Side-chain preferences of a nanobody modelled against RecX

The starting design was a nanobody (VHH) that sat against a largely helical surface of the regulatory protein RecX from Eubacteriales. All structures and outcomes described here were computed, and no affinity was measured.

Target sequence: MASSRSKELYRVLKAKGYPDDFCRELAYRQLNTDYTATRMLGYLYRISELRIEDVVDEMLAIQSDRNAIIQKKELEQAQAAINRMYREGLGSER

Starting design: EVQLVESGGGLVQAGGSLRLFCAASGFTLSDYSHAWLRQAPGKRREWVAYIFITGYTHYADSVRDRFTISRDNAKNTVSLQMNSLKPEDTAIYFCAAFGNYYDESYGEYQFSMHWGQGTQVTVSS

In silico complex, binder last:
């Protein structure tokens, strides 16, 4: 289900005159979370003249940032689990 | 294992044509958006053509009406037909695939982007 921020992103892209298929691709496939849509909205509000290439480059940067956040959380969870194993001893799991 | 391999590059005279191919293994191309990019000596890498999951295509102004991107889902390939080539088109051309996929291990969609190693296109005057 599309986020409310993705629906706003679609409308903003359409209002800027981008082709409908491009708007749908960005808002509903590529930037379909509140985080990613909000980042792109902020970018679009700051910049008045944007080529599609510039928008795609920003999309890729936003996605790279989101991937890094996810990976950092996974590493922190793995470290916490390892630390707990040392404190509680291996083989004492319940 | 995910891999993209470009082919079809080479030397061609100005006004000539080439067709580049990008073959994928380890994933289904129809699940991703694709692009061709190029990098000329001393220049930044630039987008040349896009083809989105929806079928929408977009071309850089410098190649509009001369280049055509297409996707063959049955062969799991993307191609770039390049006509009316100019010396300015000389570059290493890269195929890319990008998009979100559902990662069962995380229970979330994650963004992925894959690149080939590139294929050289040289256009002589």
């Amino acid at each position: 289900m599309a986020s409310s921020r993705s629906k706003e992103l679609y409308r903003v892209l359409k209002a800027k005159g981008y082709p409908d298929d491009f708007c749908r691709e960005l808002a509903y496939r590529q930037l379909n979370t509140d985080y990613t849509a909000t980042r792109m909205l902020g970018y679009l509000y700051r910049i008045s003249e944007l080529r599609i290439e510039d928008v795609v480059d920003e999309m890729l940067a936003i996605q790279s940032d989101r991937n890094a956040i996810i990976q950092k959380k996974e590493l922190e969870q793995a470290q916490a689990a390892i630390n707990r194993m040392y404190r509680e001893g291996l083989g004492s799991e319940r | 294992e995910v891999q993209l391999v470009e082919s079809g590059g080479g030397l061609v005279q100005a006004g000539g044509s080439l067709r580049l191919f990008c073959a994928a293994s380890g994933f289904t191309l129809s699940d991703y958006s694709h692009a061709w990019l190029r990098q000329a000596p001393g220049k930044r890498r630039e987008w040349v053509a896009y083809i989105f999951i929806t079928g929408y295509t977009h071309y850089a102004d410098s190649v509009r009406d001369r280049f055509t991107i297409s996707r063959d889902n049955a062969k799991n390939t993307v191609s770039l037909q390049m006509n009316s080539l100019k010396p300015e088109d000389t570059a290493i051309y890269f195929c890319a695939a990008f998009g979100n996929y559902y990662d069962e291990s995380y229970g979330e969609y994650q963004f992925s982007m894959h690149w080939g190693q590139g294929t050289q296109v040289t256009v002589s005057s």

Residues are numbered sequentially along each chain, without an antibody scheme. The binder's CDR2 lay across target residues Pro19 to Arg29 and Ile52 to Val56, flanked by CDR1 at target Glu25 and framework Trp47 at target Val56, Asp57 and Leu60. CDR3 reached from target Arg29 and Gln30 along the helix running from Met59 to Glu74. Each round mutated the parent, meaning the best binder design up to that point.

Round 1. Phe98Asn replaced a CDR3 ring that rested against target Gln30 and Met59. The predicted effect was negative, and the parent was kept. The variant could not be placed reliably, but a small polar amide would probably cover this patch less well.

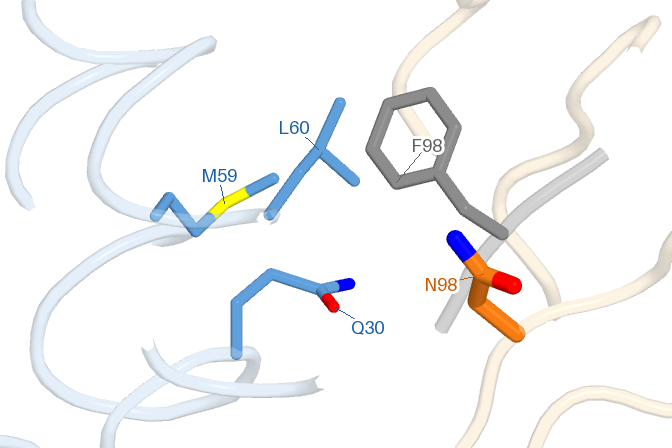
Phe98Asn beside target Gln30, Met59 and Leu60, with the old side chain gray, the new one orange and target residues blue. Here and below, any dashes link polar atoms that lie close in one sampled model; the text follows the consensus of the predictions, so the two can differ.

Round 2. Phe98Tyr added a hydroxyl to the same ring beside target Gln30 and Met59. This variant came out behind in the prediction and was dropped. Its contacts were uncertain; since the ring survived, the cost may have lain in crowding or burying the hydroxyl.

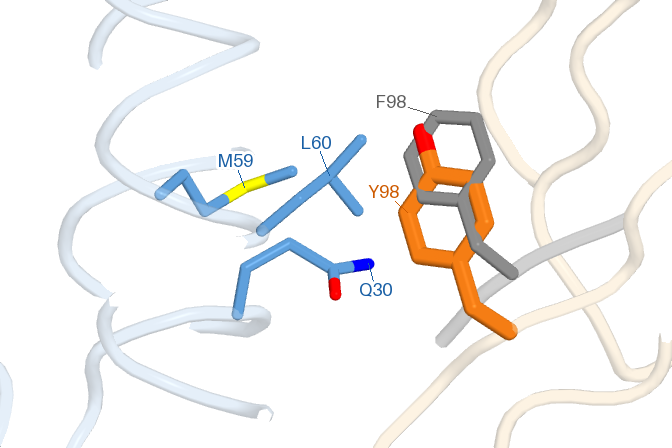
Phe98Tyr with target Gln30, Met59 and Leu60.

Round 3. Tyr59His altered a CDR2 residue that only grazed target Glu53. The prediction was essentially unchanged, so the parent stayed. No dependable arrangement emerged, although the result suited a side chain at the margin of the interface.

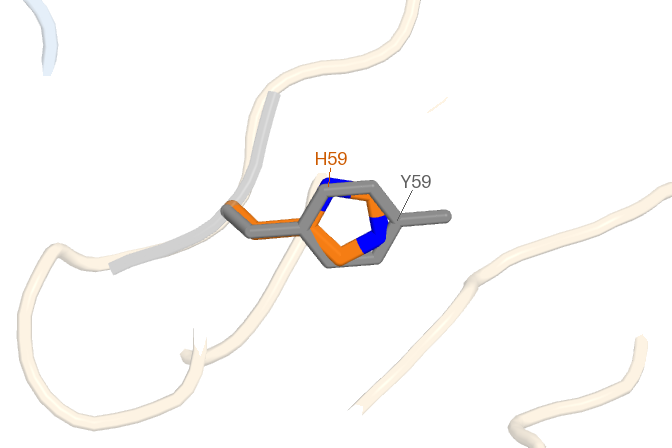
Tyr59His, with no target residue near enough to be drawn.

Round 4. Tyr50Asn and Phe98Ser exchanged two rings, the first against target Val56 and the second against target Gln30 and Met59. Their predicted effect was negative, and neither was retained. The complex was poorly defined. Loss of nonpolar packing was a plausible cause, though the cost could not be divided between them.

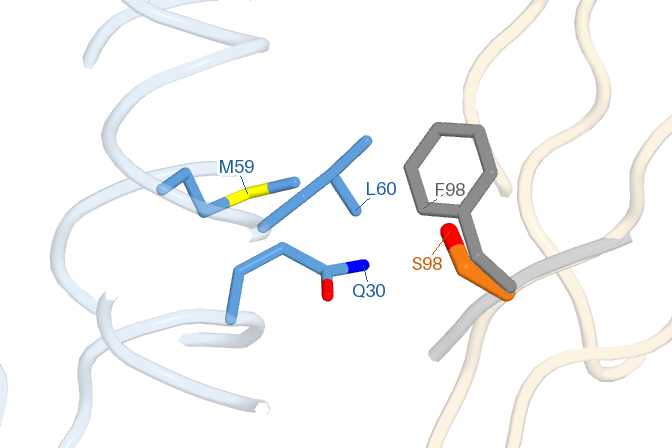
Phe98Ser laid onto the earlier design's pose, near target Gln30, Met59 and Leu60.

Round 5. Phe111Asn changed a CDR3 residue whose ring lay on target Leu60 and Gln63 and whose backbone hydrogen-bonded to target Asn67. It came out behind in the prediction, leaving the parent in place. New contacts could not be assigned, but asparagine presumably offered the helix too little hydrophobic surface.

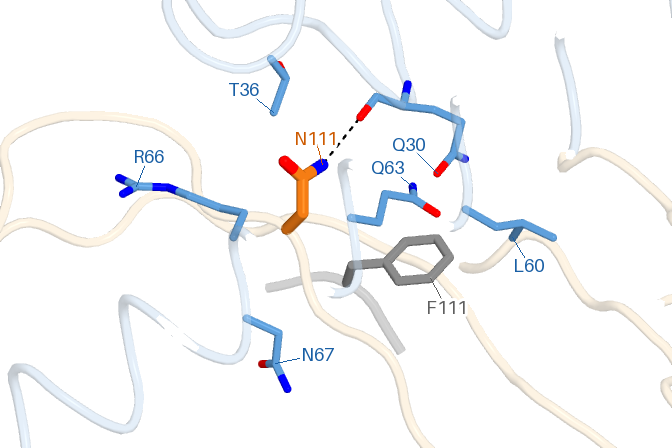
Phe111Asn among target residues including Leu60, Gln63 and Asn67.

Round 6. Tyr106Arg substituted a CDR3 tyrosine that leaned on target Ile70 and Glu74. The predicted effect was positive, and this variant became the parent. Arg106 formed a salt bridge with Glu74, suggesting that a complementary charge suited this site better than a ring. Elsewhere, binder Tyr109 gained contact with target Asn32 and Thr33, while binder Glu108 lost its salt bridge to target Arg66.

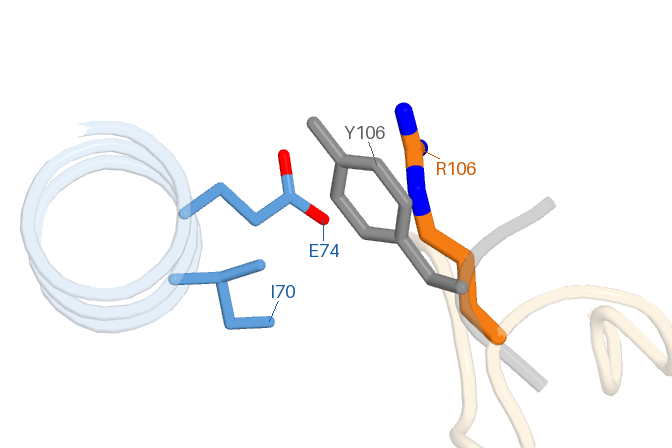
Tyr106Arg beside target Ile70 and Glu74.

Round 7. Tyr56Ile replaced the CDR2 ring spanning target Pro19, Asp21 and Phe22. The variant fell far behind in the prediction and was discarded. It had no trustworthy placement; a shorter, branched side chain probably could not reproduce the ring's broad, flat contact.

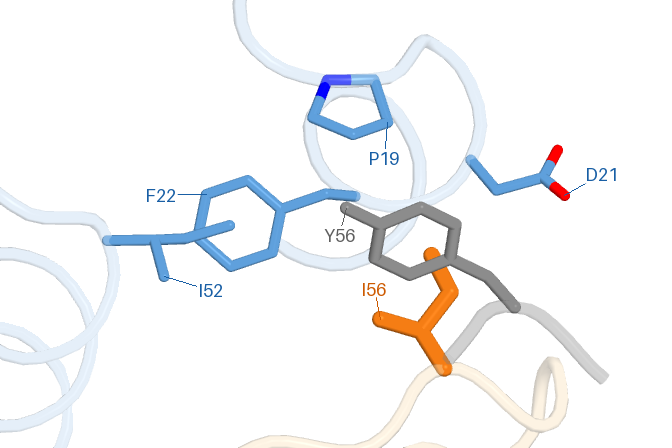
Tyr56Ile with target Pro19, Asp21, Phe22 and Ile52.

Round 8. Ile53Arg changed a CDR2 residue lying against target Arg29. The predicted effect was strongly negative, so isoleucine stayed. The geometry was unresolved, but repulsion between the two arginines, perhaps compounded by crowding, was a likely explanation.

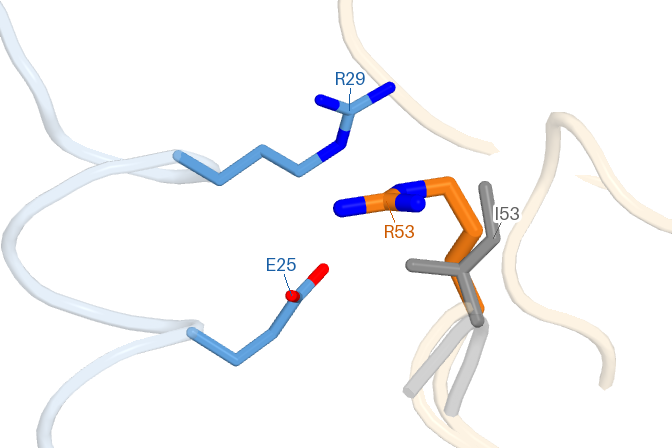
Ile53Arg near target Glu25 and Arg29.

Round 9. Arg106Phe was combined with Tyr109Met. The arginine had paired with target Glu74, while the tyrosine touched target Asn32 and Thr33 and made a backbone hydrogen bond to target Arg66. The pair came out behind in the prediction and was set aside. With no reliable model of the complex, the lost charge, the lost tyrosine ring or both could have been responsible.

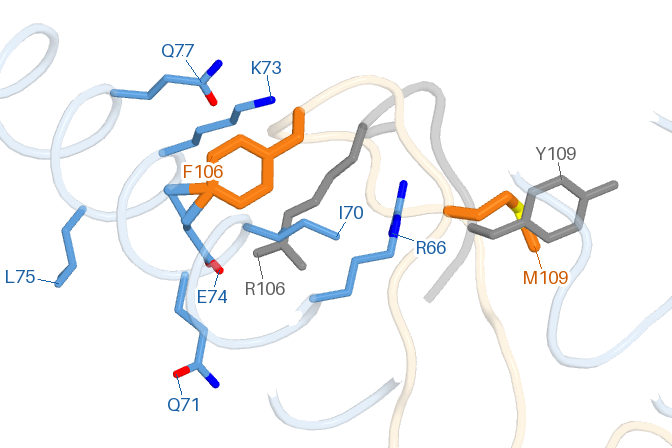
Arg106Phe and Tyr109Met near target residues including Arg66, Ile70 and Glu74.

Round 10. Ser33Leu replaced a CDR1 serine that hydrogen-bonded to target Glu25. The variant came out far ahead in the prediction and became the parent. Leu33 only brushed target Glu25 and Gln30, so its own contacts did not explain the gain. However, binder Ile53 gained packing and a backbone hydrogen bond with Glu25, and binder Thr54 met target Asp21, suggesting that leucine helped seat CDR2. Meanwhile, binder Trp47 lost contact with target Val56, and binder Phe98 with target Gln30 and Met59.

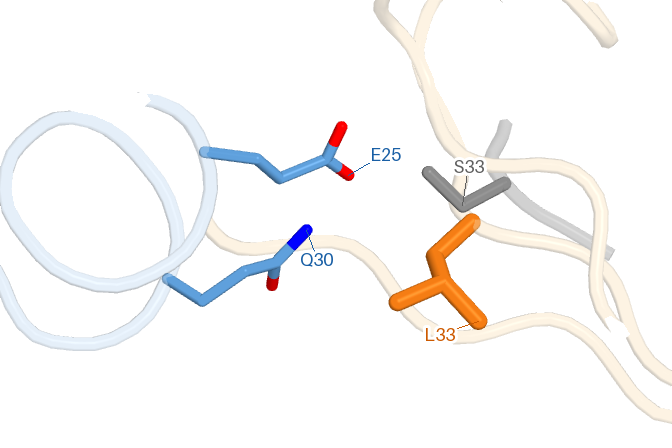
Ser33Leu beside target Glu25 and Gln30.

Round 11. Thr54Val and Phe98Met were made together. The threonine touched target Asp21 and made a backbone hydrogen bond to target Glu25, while the phenylalanine now rested on target Leu60. The predicted effect was negative, and the parent stood. Val54 kept both interactions, whereas Met98 scarcely reached Leu60. This pointed to the missing ring without isolating it, and fresh CDR3 contacts with target Gln30 and Met59 apparently did not compensate.

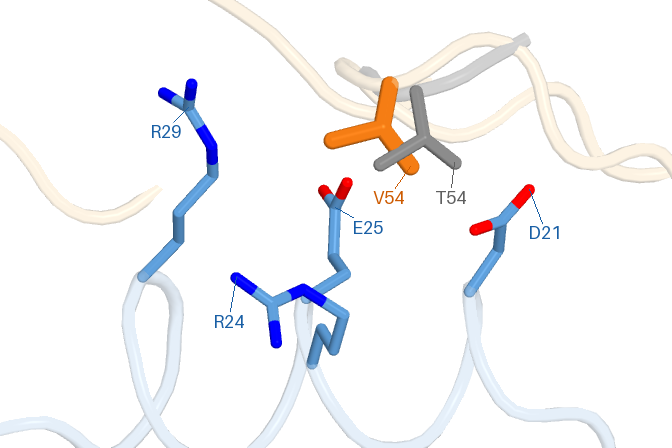
Thr54Val with target Asp21, Arg24, Glu25 and Arg29.

Round 12. Met113Arg altered a CDR3 residue that, in this parent, lay along target Gln63 and Ser64. It came out behind in the prediction and was not kept. Arg113 lay against target Leu60 instead, probably a poor neighbour for a charge. Binder Glu108 also approached the like-charged target Glu74 and lost its salt bridge to target Arg66, which had reappeared in the parent.

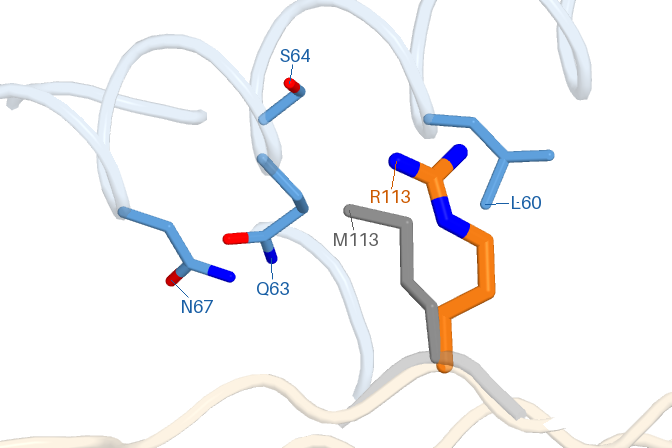
Met113Arg near target Leu60, Gln63, Ser64 and Asn67.

Round 13. Glu108Arg reversed the charge paired with target Arg66, and Met113Leu replaced the residue against target Gln63 and Ser64. Together they had a negative predicted effect, and both were dropped. Arg108 touched target Ile70 and formed a salt bridge with target Glu74, but Leu113 held no consistent contact. The new ion pair may not have repaid what the two positions gave up.

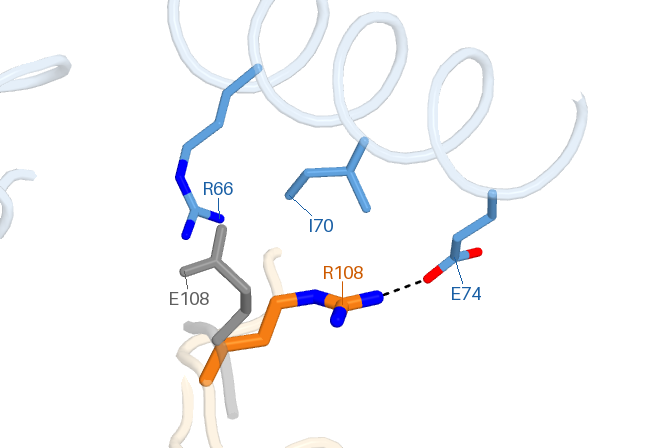
Glu108Arg with target Arg66, Ile70 and Glu74.

Round 14. Tyr56Phe removed the hydroxyl from a ring touching target Pro19, Asp21, Phe22 and Ile52. The variant came out about level in the prediction, and tyrosine was retained. Phenylalanine preserved the same contacts. Read alongside round 7, this suggested that the ring mattered and the hydroxyl was dispensable.

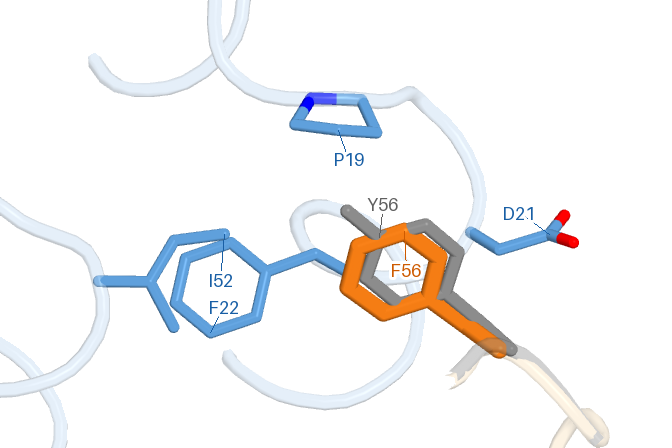
Tyr56Phe beside target Pro19, Asp21, Phe22 and Ile52.

Round 15. Phe111Gln put an amide in place of the ring on target Leu60 and Gln63. The predicted effect was strongly negative, and the parent remained. No convincing binding mode emerged. As with asparagine, a polar side chain seemed unable to supply the packing, even with greater reach.

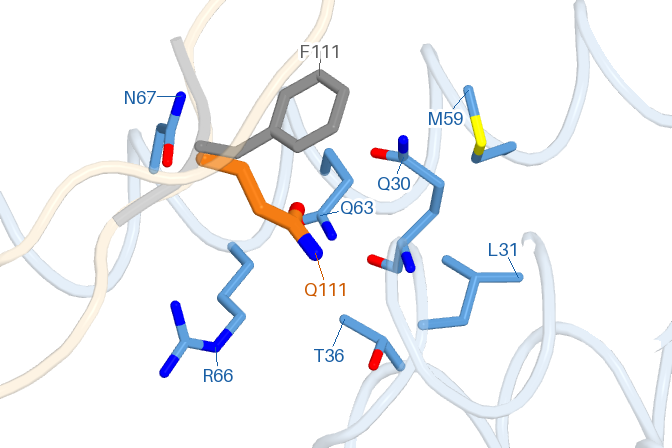
Phe111Gln laid onto the earlier design's pose, near target residues including Met59, Gln63 and Asn67.

Round 16. Thr54His enlarged the residue that touched target Asp21 and bonded through its backbone to target Glu25. The predicted effect was roughly neutral, so the parent was unchanged. His54 kept that bond and leaned on Glu25, while binder Tyr56 lost contact with Asp21 and binder Arg106 gained packing against target Glu74. These shifts may have cancelled out.

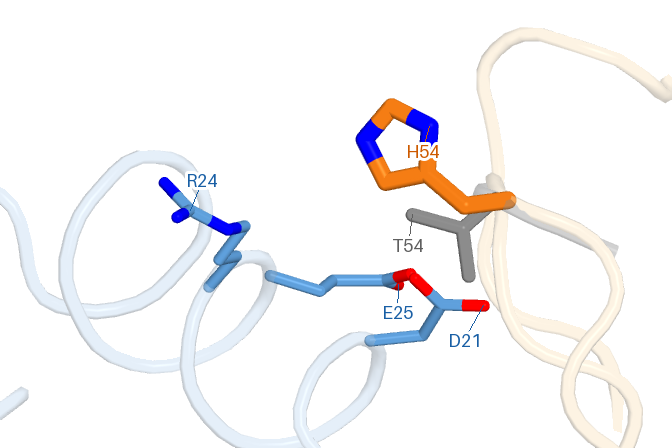
Thr54His near target Asp21, Arg24 and Glu25.

Round 17. Phe52Leu and Tyr109Leu replaced a CDR2 ring against target Phe22 and Glu25 and a CDR3 ring against target Asn32 and Thr33. The variant came out far behind in the prediction and was abandoned. Its position on the target was uncertain. Leucine may have lacked the necessary flat surface at either site or both.

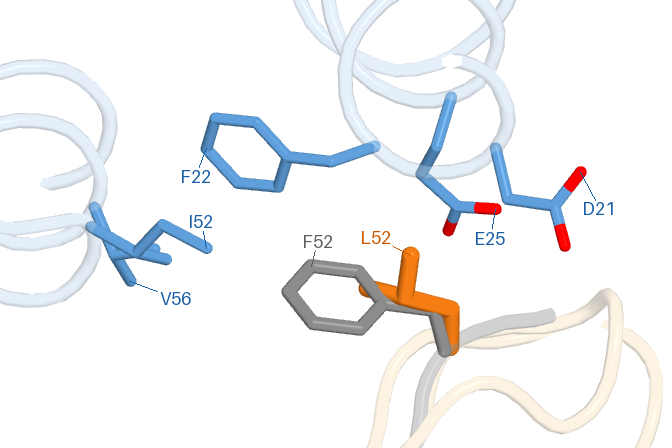
Phe52Leu among target residues including Phe22, Glu25 and Val56.

Round 18. Tyr50Phe and Thr54Ser trimmed two CDR2 side chains. The tyrosine lay on target Glu53 and Val56, and the threonine contacted target Asp21 and Glu25. The predicted effect was positive, and both were carried forward. Phe50 kept its packing, while Ser54 still touched Asp21 but lacked the backbone bond to Glu25. Binder Trp47 regained target Val56 and binder His58 added packing against target Glu53, although binder Tyr56 lost target Phe22. The smaller side chains may have allowed a closer fit around Glu53 and Val56, but neither could be credited alone.

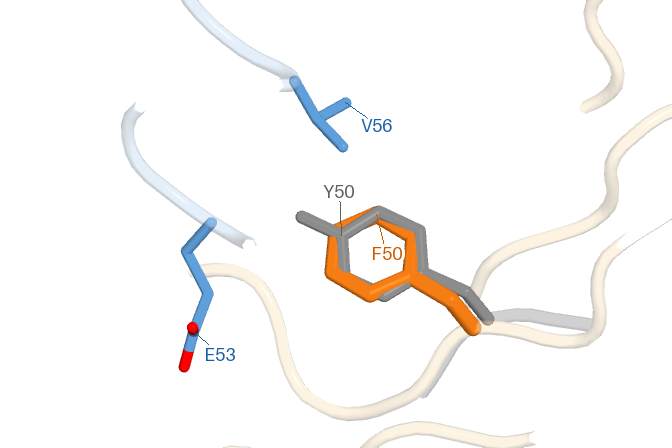
Tyr50Phe beside target Glu53 and Val56.

The best design overall came from round 18 and carried Ser33Leu, Tyr50Phe, Thr54Ser and Tyr106Arg. It came out far ahead of the start in the prediction, and its interface was modelled with confidence.

Final design: EVQLVESGGGLVQAGGSLRLFCAASGFTLSDYLHAWLRQAPGKRREWVAFIFISGYTHYADSVRDRFTISRDNAKNTVSLQMNSLKPEDTAIYFCAAFGNYYDESRGEYQFSMHWGQGTQVTVSS

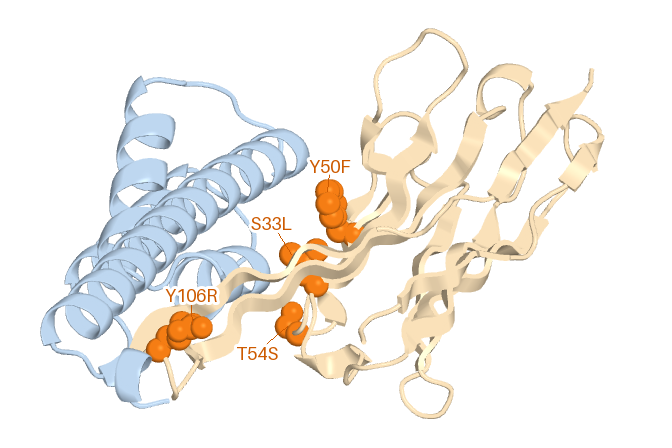
The whole final complex, with the target pale blue, the binder pale orange and side chains differing from the start as orange spheres.

Taken together, the predictions favored a binder that met RecX with aromatic rings and a well-placed positive charge. On the binder, the clearest preferences were tyrosine or phenylalanine at 56, beside target Pro19, and phenylalanine at both 98 and 111, around target Leu60. Leucine was strongly favored over serine at binder position 33, and arginine over tyrosine at 106, opposite target Glu74. Binder Ile53 and Met113 were best left in place. Support for the binder's rings at 50, 52 and 109 came only from paired mutations, while its Trp47, His58 and Asn100 supplied modelled hydrogen bonds but were never varied. Binder positions 54 and 59 appeared more tolerant. The predictions argued against polar replacements at binder positions 98 and 111, even an added hydroxyl at 98, isoleucine at 56, and arginine at 53 or 113, where the charge would face target Arg29 or Leu60.